# Side-chain swaps in an antibody Fv against a CobW C-terminal domain protein

The starting design was an antibody Fv modelled against a CobW C-terminal domain-containing protein from Bacillota, possibly just one domain of it. All structures and binding outcomes here came from computation, and none was measured.

Target: MHEAAVSRTVELRPPHPLSAGELEGIVSRLLLRLAEGLSIKGVVPGHIKAFVAEGEPYAAFSCTKPGKVVTRASKDWSGSVFLKPSLSLNVVVFGPAKDEVENLVEKCLVDLPQ

Starting Fv: VH: DVQLQESGPSLVKPSQTLSLTCSVTGDSITTDFWSWIRKFPGNRLEYMGYVNYSGKTEYNPSLKSRISITRDTSKNQYYLDLNSVTTEDTATYYCANLDRDYWGQGTLVTVSA VL: DIVLTQSPATLSVTPGNSVSLSCRASQSVGKFLHWYQQKSHESPRLLIKFTSQSVSGIPSRFSGSGSGTDFTLSINSVETEDFGMYFCQQDDSKPYTFGGGTKLEIK

In silico complex, binder last:
Amino acid sequence: MHEAAVSRTVELRPPHPLSAGELEGIVSRLLLRLAEGLSIKGVVPGHIKAFVAEGEPYAAFSCTKPGKVVTRASKDWSGSVFLKPSLSLNVVVFGPAKDEVENLVEKCLVDLPQ
Amino acid sequence: DVQLQESGPSLVKPSQTLSLTCSVTGDSITTDFWSWIRKFPGNRLEYMGYVNYSGKTEYNPSLKSRISITRDTSKNQYYLDLNSVTTEDTATYYCANLDRDYWGQGTLVTVSA
Amino acid sequence: DIVLTQSPATLSVTPGNSVSLSCRASQSVGKFLHWYQQKSHESPRLLIKFTSQSVSGIPSRFSGSGSGTDFTLSINSVETEDFGMYFCQQDDSKPYTFGGGTKLEIK
Repeated sequence: MHEAAVSRTVELRPPHPLSAGELEGIVSRLLLRLAEGLSIKGVVPGHIKAFVAEGEPYAAFSCTKPGKVVTRASKDWSGSVFLKPSLSLNVVVFGPAKDEVENLVEKCLVDLPQ
Repeated sequence: DVQLQESGPSLVKPSQTLSLTCSVTGDSITTDFWSWIRKFPGNRLEYMGYVNYSGKTEYNPSLKSRISITRDTSKNQYYLDLNSVTTEDTATYYCANLDRDYWGQGTLVTVSA
Repeated sequence: DIVLTQSPATLSVTPGNSVSLSCRASQSVGKFLHWYQQKSHESPRLLIKFTSQSVSGIPSRFSGSGSGTDFTLSINSVETEDFGMYFCQQDDSKPYTFGGGTKLEIK
């Protein structure tokens, strides 16, 4: 069983400013789709994490199993509006081939606002 | 509560453009994926295309250059235009957000001379 | 395009019996296969997402299984309200596609 690690950083460019809730929805969808595609027997064999920030407001997202995203955010997150937030995605899993993980990550990133 | 409502003509002549509106209330079309799906008389469903949160569209290749999906975020509406229709385009048309399982009630469009 | 082939086209069942509906994809869709029900005069509704994940408000008698190219929707102890059309749908690869459907009917 070997480790596959894939990291990507993208600048999101939504056509309209996003609320915190809207941005959380976009990021959670990304993580849940990755978790579904990489899970084995209902568990992600590793970690799927995203860090999203625009200036001082930030949120960290993690998903270790399908259907559950854990979010930890700065105090100013929920009241913020996002124009060009940065998203850093880190996927570390054991079992899947690196190419397989990279392909899934790229497929999922295509749906982000850019 | 989120509601999707299709509107437009129920009868279109061959070679004309079929134009439908989906009015969305209770959620913003500036997030998620917003789709058009049709059901033919034989209960066959066809995914026609979507417009997503970035304004990006994807269309079923079977519809090629005949289809256009657009949106007006100020009205929270998105639209279907299907050019050069034939009787084969007779179907019930749905607007939908598949990720959230939101569906309109569907509107029957008959293409007939 | 990914073709989803559903079988059987029609399935006649006595209420109380259990059934399985098949969906086969022309290439792997991973776990990105979803099941919809459409009753007469209604819009489709989601039954099972991501192959086997339950959906809130859907009776537990509905379950899904499979992976890659072969998928099954199982209905334990079919009830009269379950009759109608069943469709599989994939959102792994664009364009998204639906299967041809299985009609579940009484008797």

Numbering is sequential along each chain, and binder residues are marked VH or VL.

The Fv sat across a charged patch of target helices and loops. VH Thr30 and Thr31 rested on target His16 and Glu22, VH Phe33 lay against target Arg29 and Asp111, and VH Tyr53 reached from target Ile26 to Pro113. VL Phe32 covered target Arg33, Gly37 and Leu104, while VL Phe50 and Gln53 met target Glu36. Salt bridges joined VH Asp99 to target Arg29, and VL Asp91, Asp92 and Lys94 to target Arg33, Lys107 and Asp111, respectively.

## 1. VH phenylalanine 33 to leucine

This swap was predicted to diminish binding sharply. VH Phe33 in CDR-H1 had packed against target Arg29 and Asp111, and with leucine the complex could not be modelled confidently. A flat ring may cover those side chains better than a smaller, branched group. The starting design remained the running best.

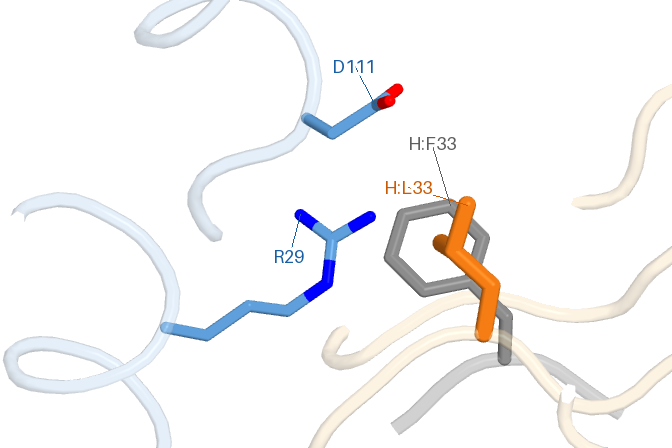
VH phenylalanine 33 to leucine near target Arg29 and Asp111, with the old side chain gray, the new one orange and target residues blue. Each close-up shows one of several predicted models, with close polar atoms joined by dashes; the text counts only contacts that most of the models share.

## 2. VL phenylalanine 50 to arginine

With arginine here, the Fv was expected to be a much weaker binder. VL Phe50 in CDR-L2 had rested on target Glu36, and the variant had no reliable placement. Although arginine can pair with glutamate, the ring's packing may have mattered more, and target Arg33 nearby could repel a positive charge.

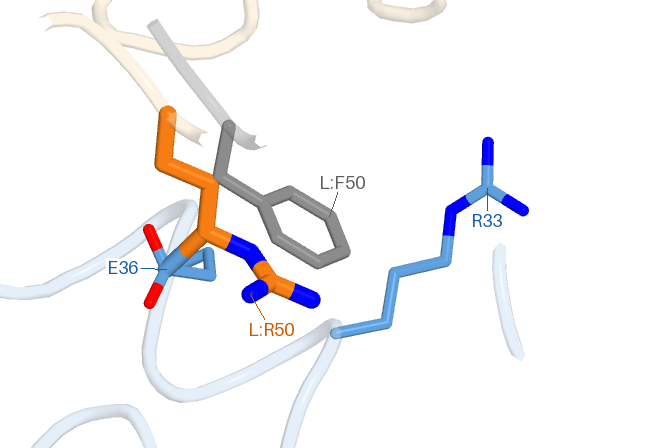
VL phenylalanine 50 to arginine, with target Arg33 and Glu36.

## 3. VL aspartate 92 to alanine

The predicted effect was strongly negative. VL Asp92 in CDR-L3 had formed a salt bridge with target Lys107, which alanine cannot do. No trustworthy binding mode emerged, suggesting that this pair helped anchor the loop.

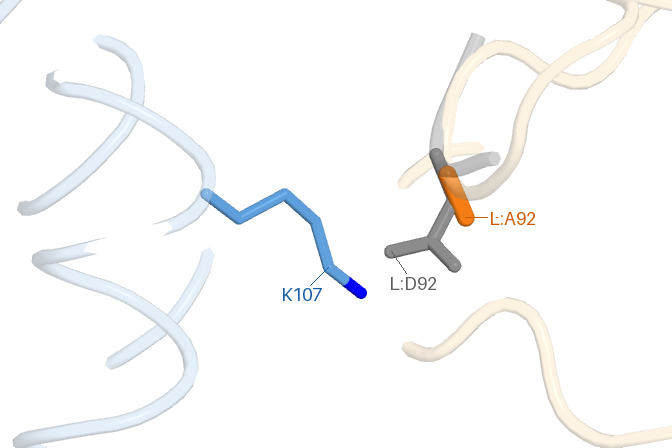
VL aspartate 92 to alanine beside target Lys107, with the variant overlaid on the earlier pose.

## 4. VH threonine 30 to histidine

Histidine was predicted to boost binding. VH Thr30 in CDR-H1 had packed on His16 in a target loop, whereas VH His30 lay against Glu22 in a target helix. The larger ring, which can donate hydrogen bonds, plausibly suited that acidic neighbour. This variant became the running best.

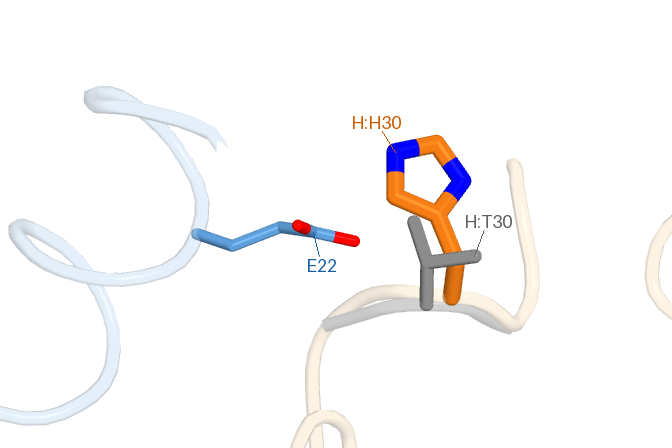
VH threonine 30 to histidine beside target Glu22, with the old binder overlaid on the new pose.

## 5. VH phenylalanine 33 to leucine, with VH His30

In this background, leucine was predicted to bind worse than the running best. It packed on target Arg29 and Asp111 as phenylalanine had, but VH Lys56 lost a hydrogen bond to the backbone of target Val110. The smaller side chain may have let the neighbouring CDR-H2 settle differently. VH Phe33 stayed.

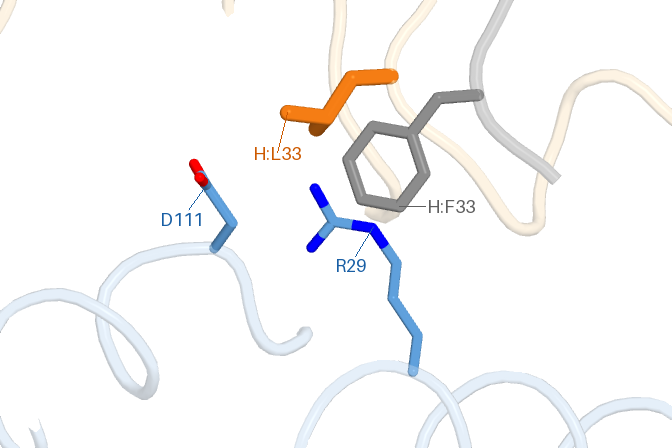
VH phenylalanine 33 to leucine, with target Arg29 and Asp111.

## 6. VH tyrosine 53 to phenylalanine

This variant was expected to be a weaker binder. In the running best, VH Tyr53 in CDR-H2 packed on target Ile26, while phenylalanine lay against target Asp111, Leu112 and Pro113 instead. Removing the hydroxyl apparently shifted the ring from helix to loop, though the contacts alone did not explain why that was less favorable.

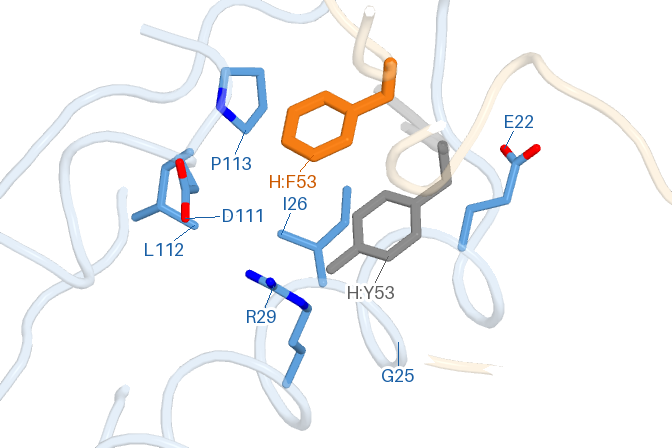
VH tyrosine 53 to phenylalanine among target Glu22, Ile26, Arg29, Asp111, Leu112 and Pro113.

## 7. VL lysine 94 to arginine

Predicted binding was essentially unchanged. At this CDR-L3 position, both lysine and arginine formed a salt bridge with target Asp111, so either positive group seemed adequate in this setting. The running best kept lysine.

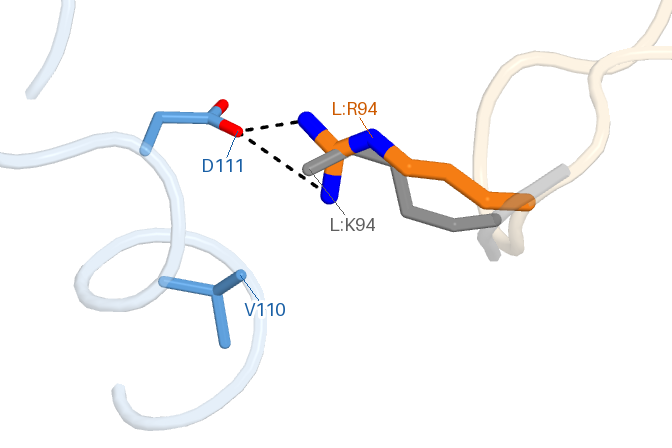
VL lysine 94 to arginine, with target Val110 and Asp111.

## 8. VL tyrosine 96 to lysine

The Fv was predicted to bind far worse with this swap. VL Tyr96 in CDR-L3 had only grazed target Asp111, yet lysine left no confident model of the complex. So faint a contact did not account for the loss. This part of CDR-L3 often packs against VH, so the ring may have supported the binding site itself.

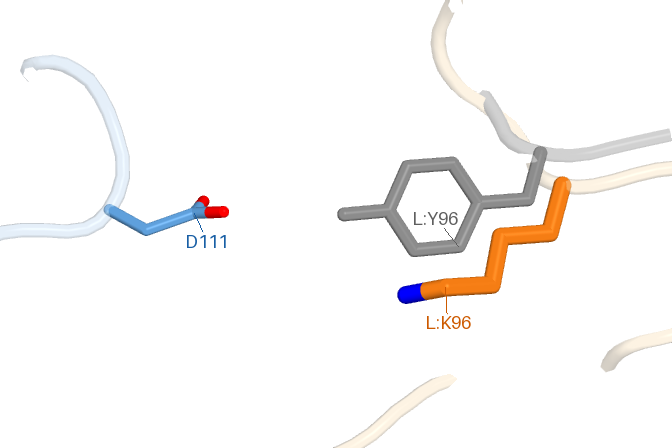
VL tyrosine 96 to lysine near target Asp111.

## 9. VH aspartate 99 to isoleucine

Isoleucine had a large negative predicted effect. VH Asp99 in CDR-H3 had made a salt bridge with target Arg29, and the variant could not be placed with confidence. The swap removed the arginine's charged partner and put a bulky hydrophobic group beside it, and both probably hurt.

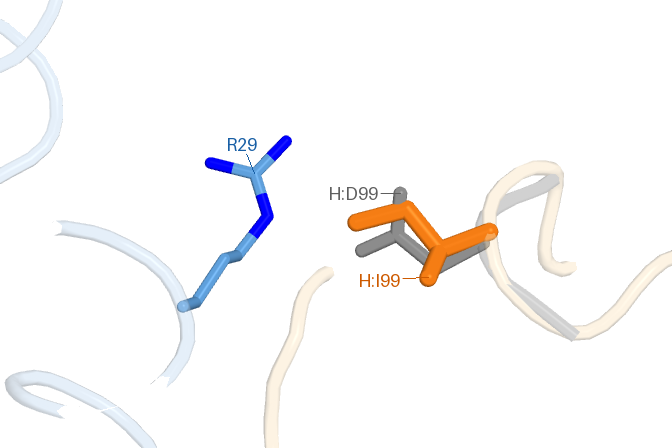
VH aspartate 99 to isoleucine beside target Arg29, with the variant overlaid on the earlier pose.

## 10. VL aspartate 92 to asparagine

A much weaker binder was expected from this swap. VL Asp92 had paired with target Lys107, and asparagine, like alanine, gave no dependable model. Since asparagine keeps roughly the same shape and can still hydrogen-bond, the negative charge itself appeared to matter.

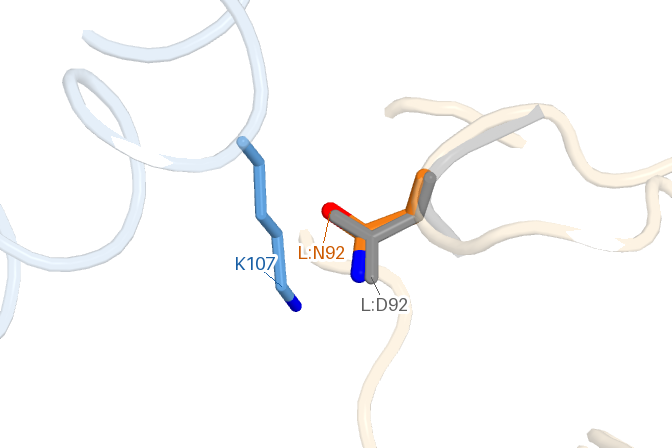
VL aspartate 92 to asparagine beside target Lys107, with the variant overlaid on the earlier pose.

## 11. VL phenylalanine 50 to leucine

Leucine was predicted to diminish binding greatly. VL Phe50 had packed on target Glu36, and without it the Fv's placement became uncertain. Leucine is hydrophobic and adds no charge, so this result and the arginine one together pointed to a need for the flat aromatic face.

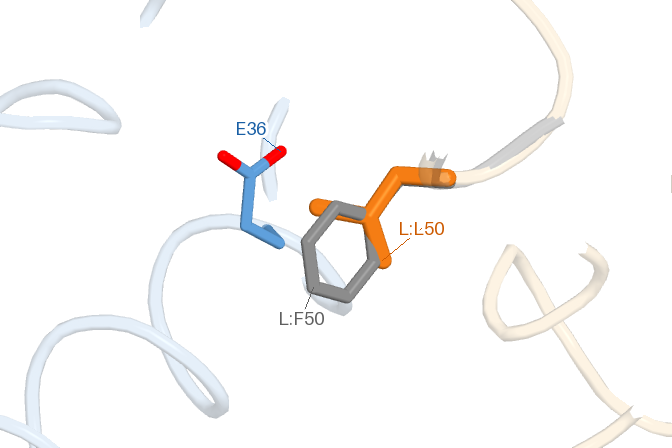
VL phenylalanine 50 to leucine beside target Glu36, with the variant overlaid on the earlier pose.

## 12. VH aspartate 99 to alanine

The predicted effect was negative, though milder than with isoleucine. VH Ala99 only brushed target Arg29, where aspartate had formed a salt bridge, and VH His30 came off target Glu22. Meanwhile, VH Asp32 took up a salt bridge with target Arg29, and VL Ser93 gained a hydrogen bond to target Lys107. Small alanine may have allowed a partial rescue that isoleucine did not. VH Asp99 stayed.

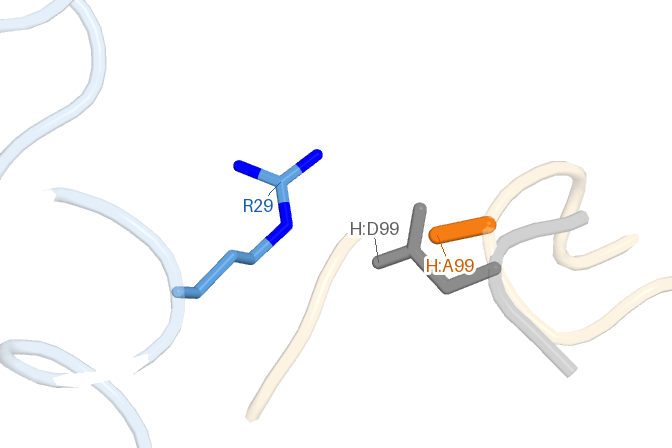
VH aspartate 99 to alanine, with target Arg29.

## 13. VH phenylalanine 33 to leucine and VH glutamate 58 to histidine

Together, these swaps were predicted to boost binding. VH Leu33 kept the packing on target Arg29 and Asp111. In CDR-H2, VH Glu58 had made no consistent target contact, and histidine only lightly touched target Val110 and Asp111. VH Tyr50 and Asn52 newly packed on target Asp111, with the asparagine also hydrogen-bonding to it, while VH Lys56 lost its bond to the target Val110 backbone.

Leucine alone had been unfavorable in the same background, so VH His58 made the difference when leucine was present. Removing a negative charge near target Asp111 may have let CDR-H2 close in. Histidine was never tried with VH Phe33, so whether leucine contributed remained unknown. Both swaps entered the running best.

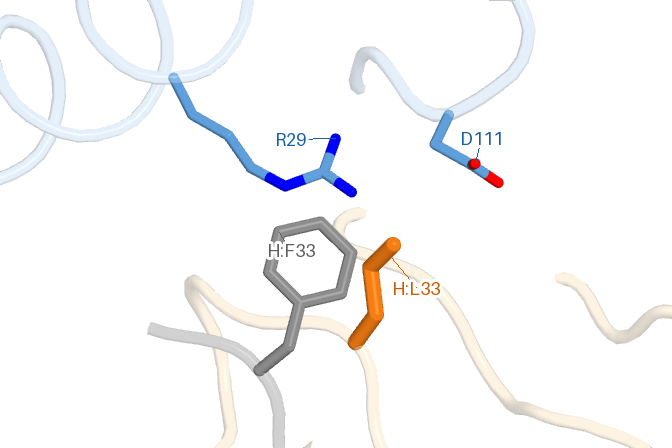
VH phenylalanine 33 to leucine, with target Arg29 and Asp111.

## 14. VL lysine 94 to arginine, with VH Leu33 and His58

Here the arginine variant was predicted to bind better. In the running best, VL Lys94 now merely skimmed target Val110 and no longer paired with target Asp111. Arginine restored that salt bridge and packed on target Val110, and VL Ser93 gained a hydrogen bond to target Lys107. Its longer reach probably helped only once lysine had lost the bridge, which would explain the earlier neutral result. The swap was carried forward.

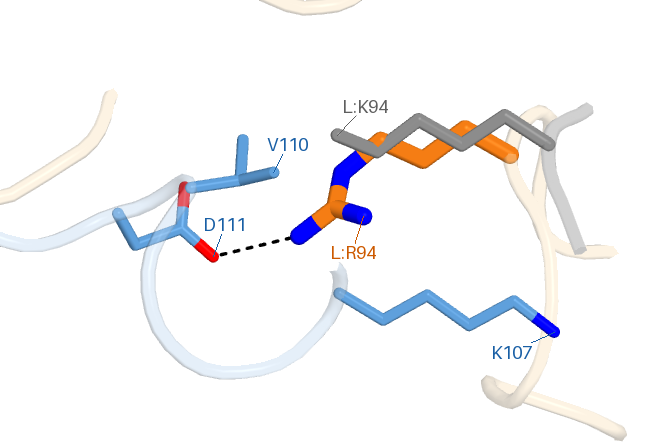
VL lysine 94 to arginine, with target Lys107, Val110 and Asp111.

## 15. VH threonine 31 to serine

Serine was predicted to bind about as well as threonine. Both packed on target Glu22 from CDR-H1, although VH Leu33 lost its packing on target Arg29 in the variant. Threonine's methyl group seemed to add little overall, and the running best was unchanged.

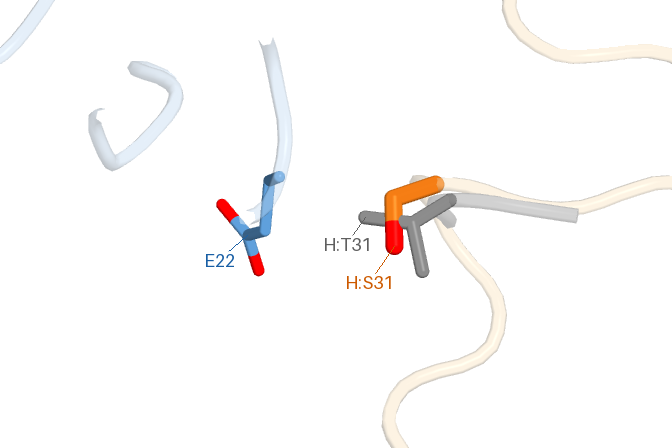
VH threonine 31 to serine, with target Glu22.

## The final design and what the target wants

The best design was variant 14, carrying VH His30, Leu33 and His58 with VL Arg94. It had a confidently modelled interface and was expected to be a far stronger binder than the start.

Final Fv: VH: DVQLQESGPSLVKPSQTLSLTCSVTGDSIHTDLWSWIRKFPGNRLEYMGYVNYSGKTHYNPSLKSRISITRDTSKNQYYLDLNSVTTEDTATYYCANLDRDYWGQGTLVTVSA VL: DIVLTQSPATLSVTPGNSVSLSCRASQSVGKFLHWYQQKSHESPRLLIKFTSQSVSGIPSRFSGSGSGTDFTLSINSVETEDFGMYFCQQDDSRPYTFGGGTKLEIK

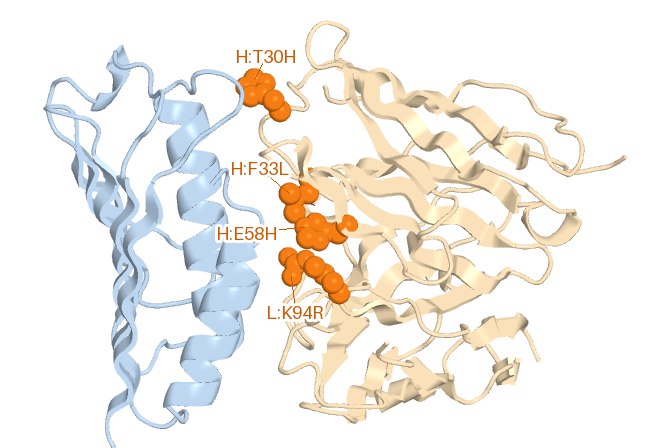
The final complex, with the target pale blue, the binder pale orange and side chains that differ from the start as orange spheres.

The predictions favored matched charges: aspartate at VH 99 for target Arg29, aspartate at VL 92 for target Lys107, and arginine at VL 94 for target Asp111. That target aspartate also accepted hydrogen bonds from VH Tyr50 and Asn52 in the final model. VL Asp91 and Phe32 contacted target Arg33 in both the starting and final designs, though neither was varied.

They also favored rings: phenylalanine at VL 50 against target Glu36, tyrosine at VH 53 against target Ile26, histidine at VH 30 against target Glu22, and tyrosine at VL 96 despite its faint contact. VH 31 tolerated either threonine or serine.

The modelled results argued against neutralizing VH Asp99 or VL Asp92, trading either of those VL rings for a positive charge, or putting leucine at VL 50. Leucine at VH 33 was favored only alongside VH His58, so that pair is best kept together.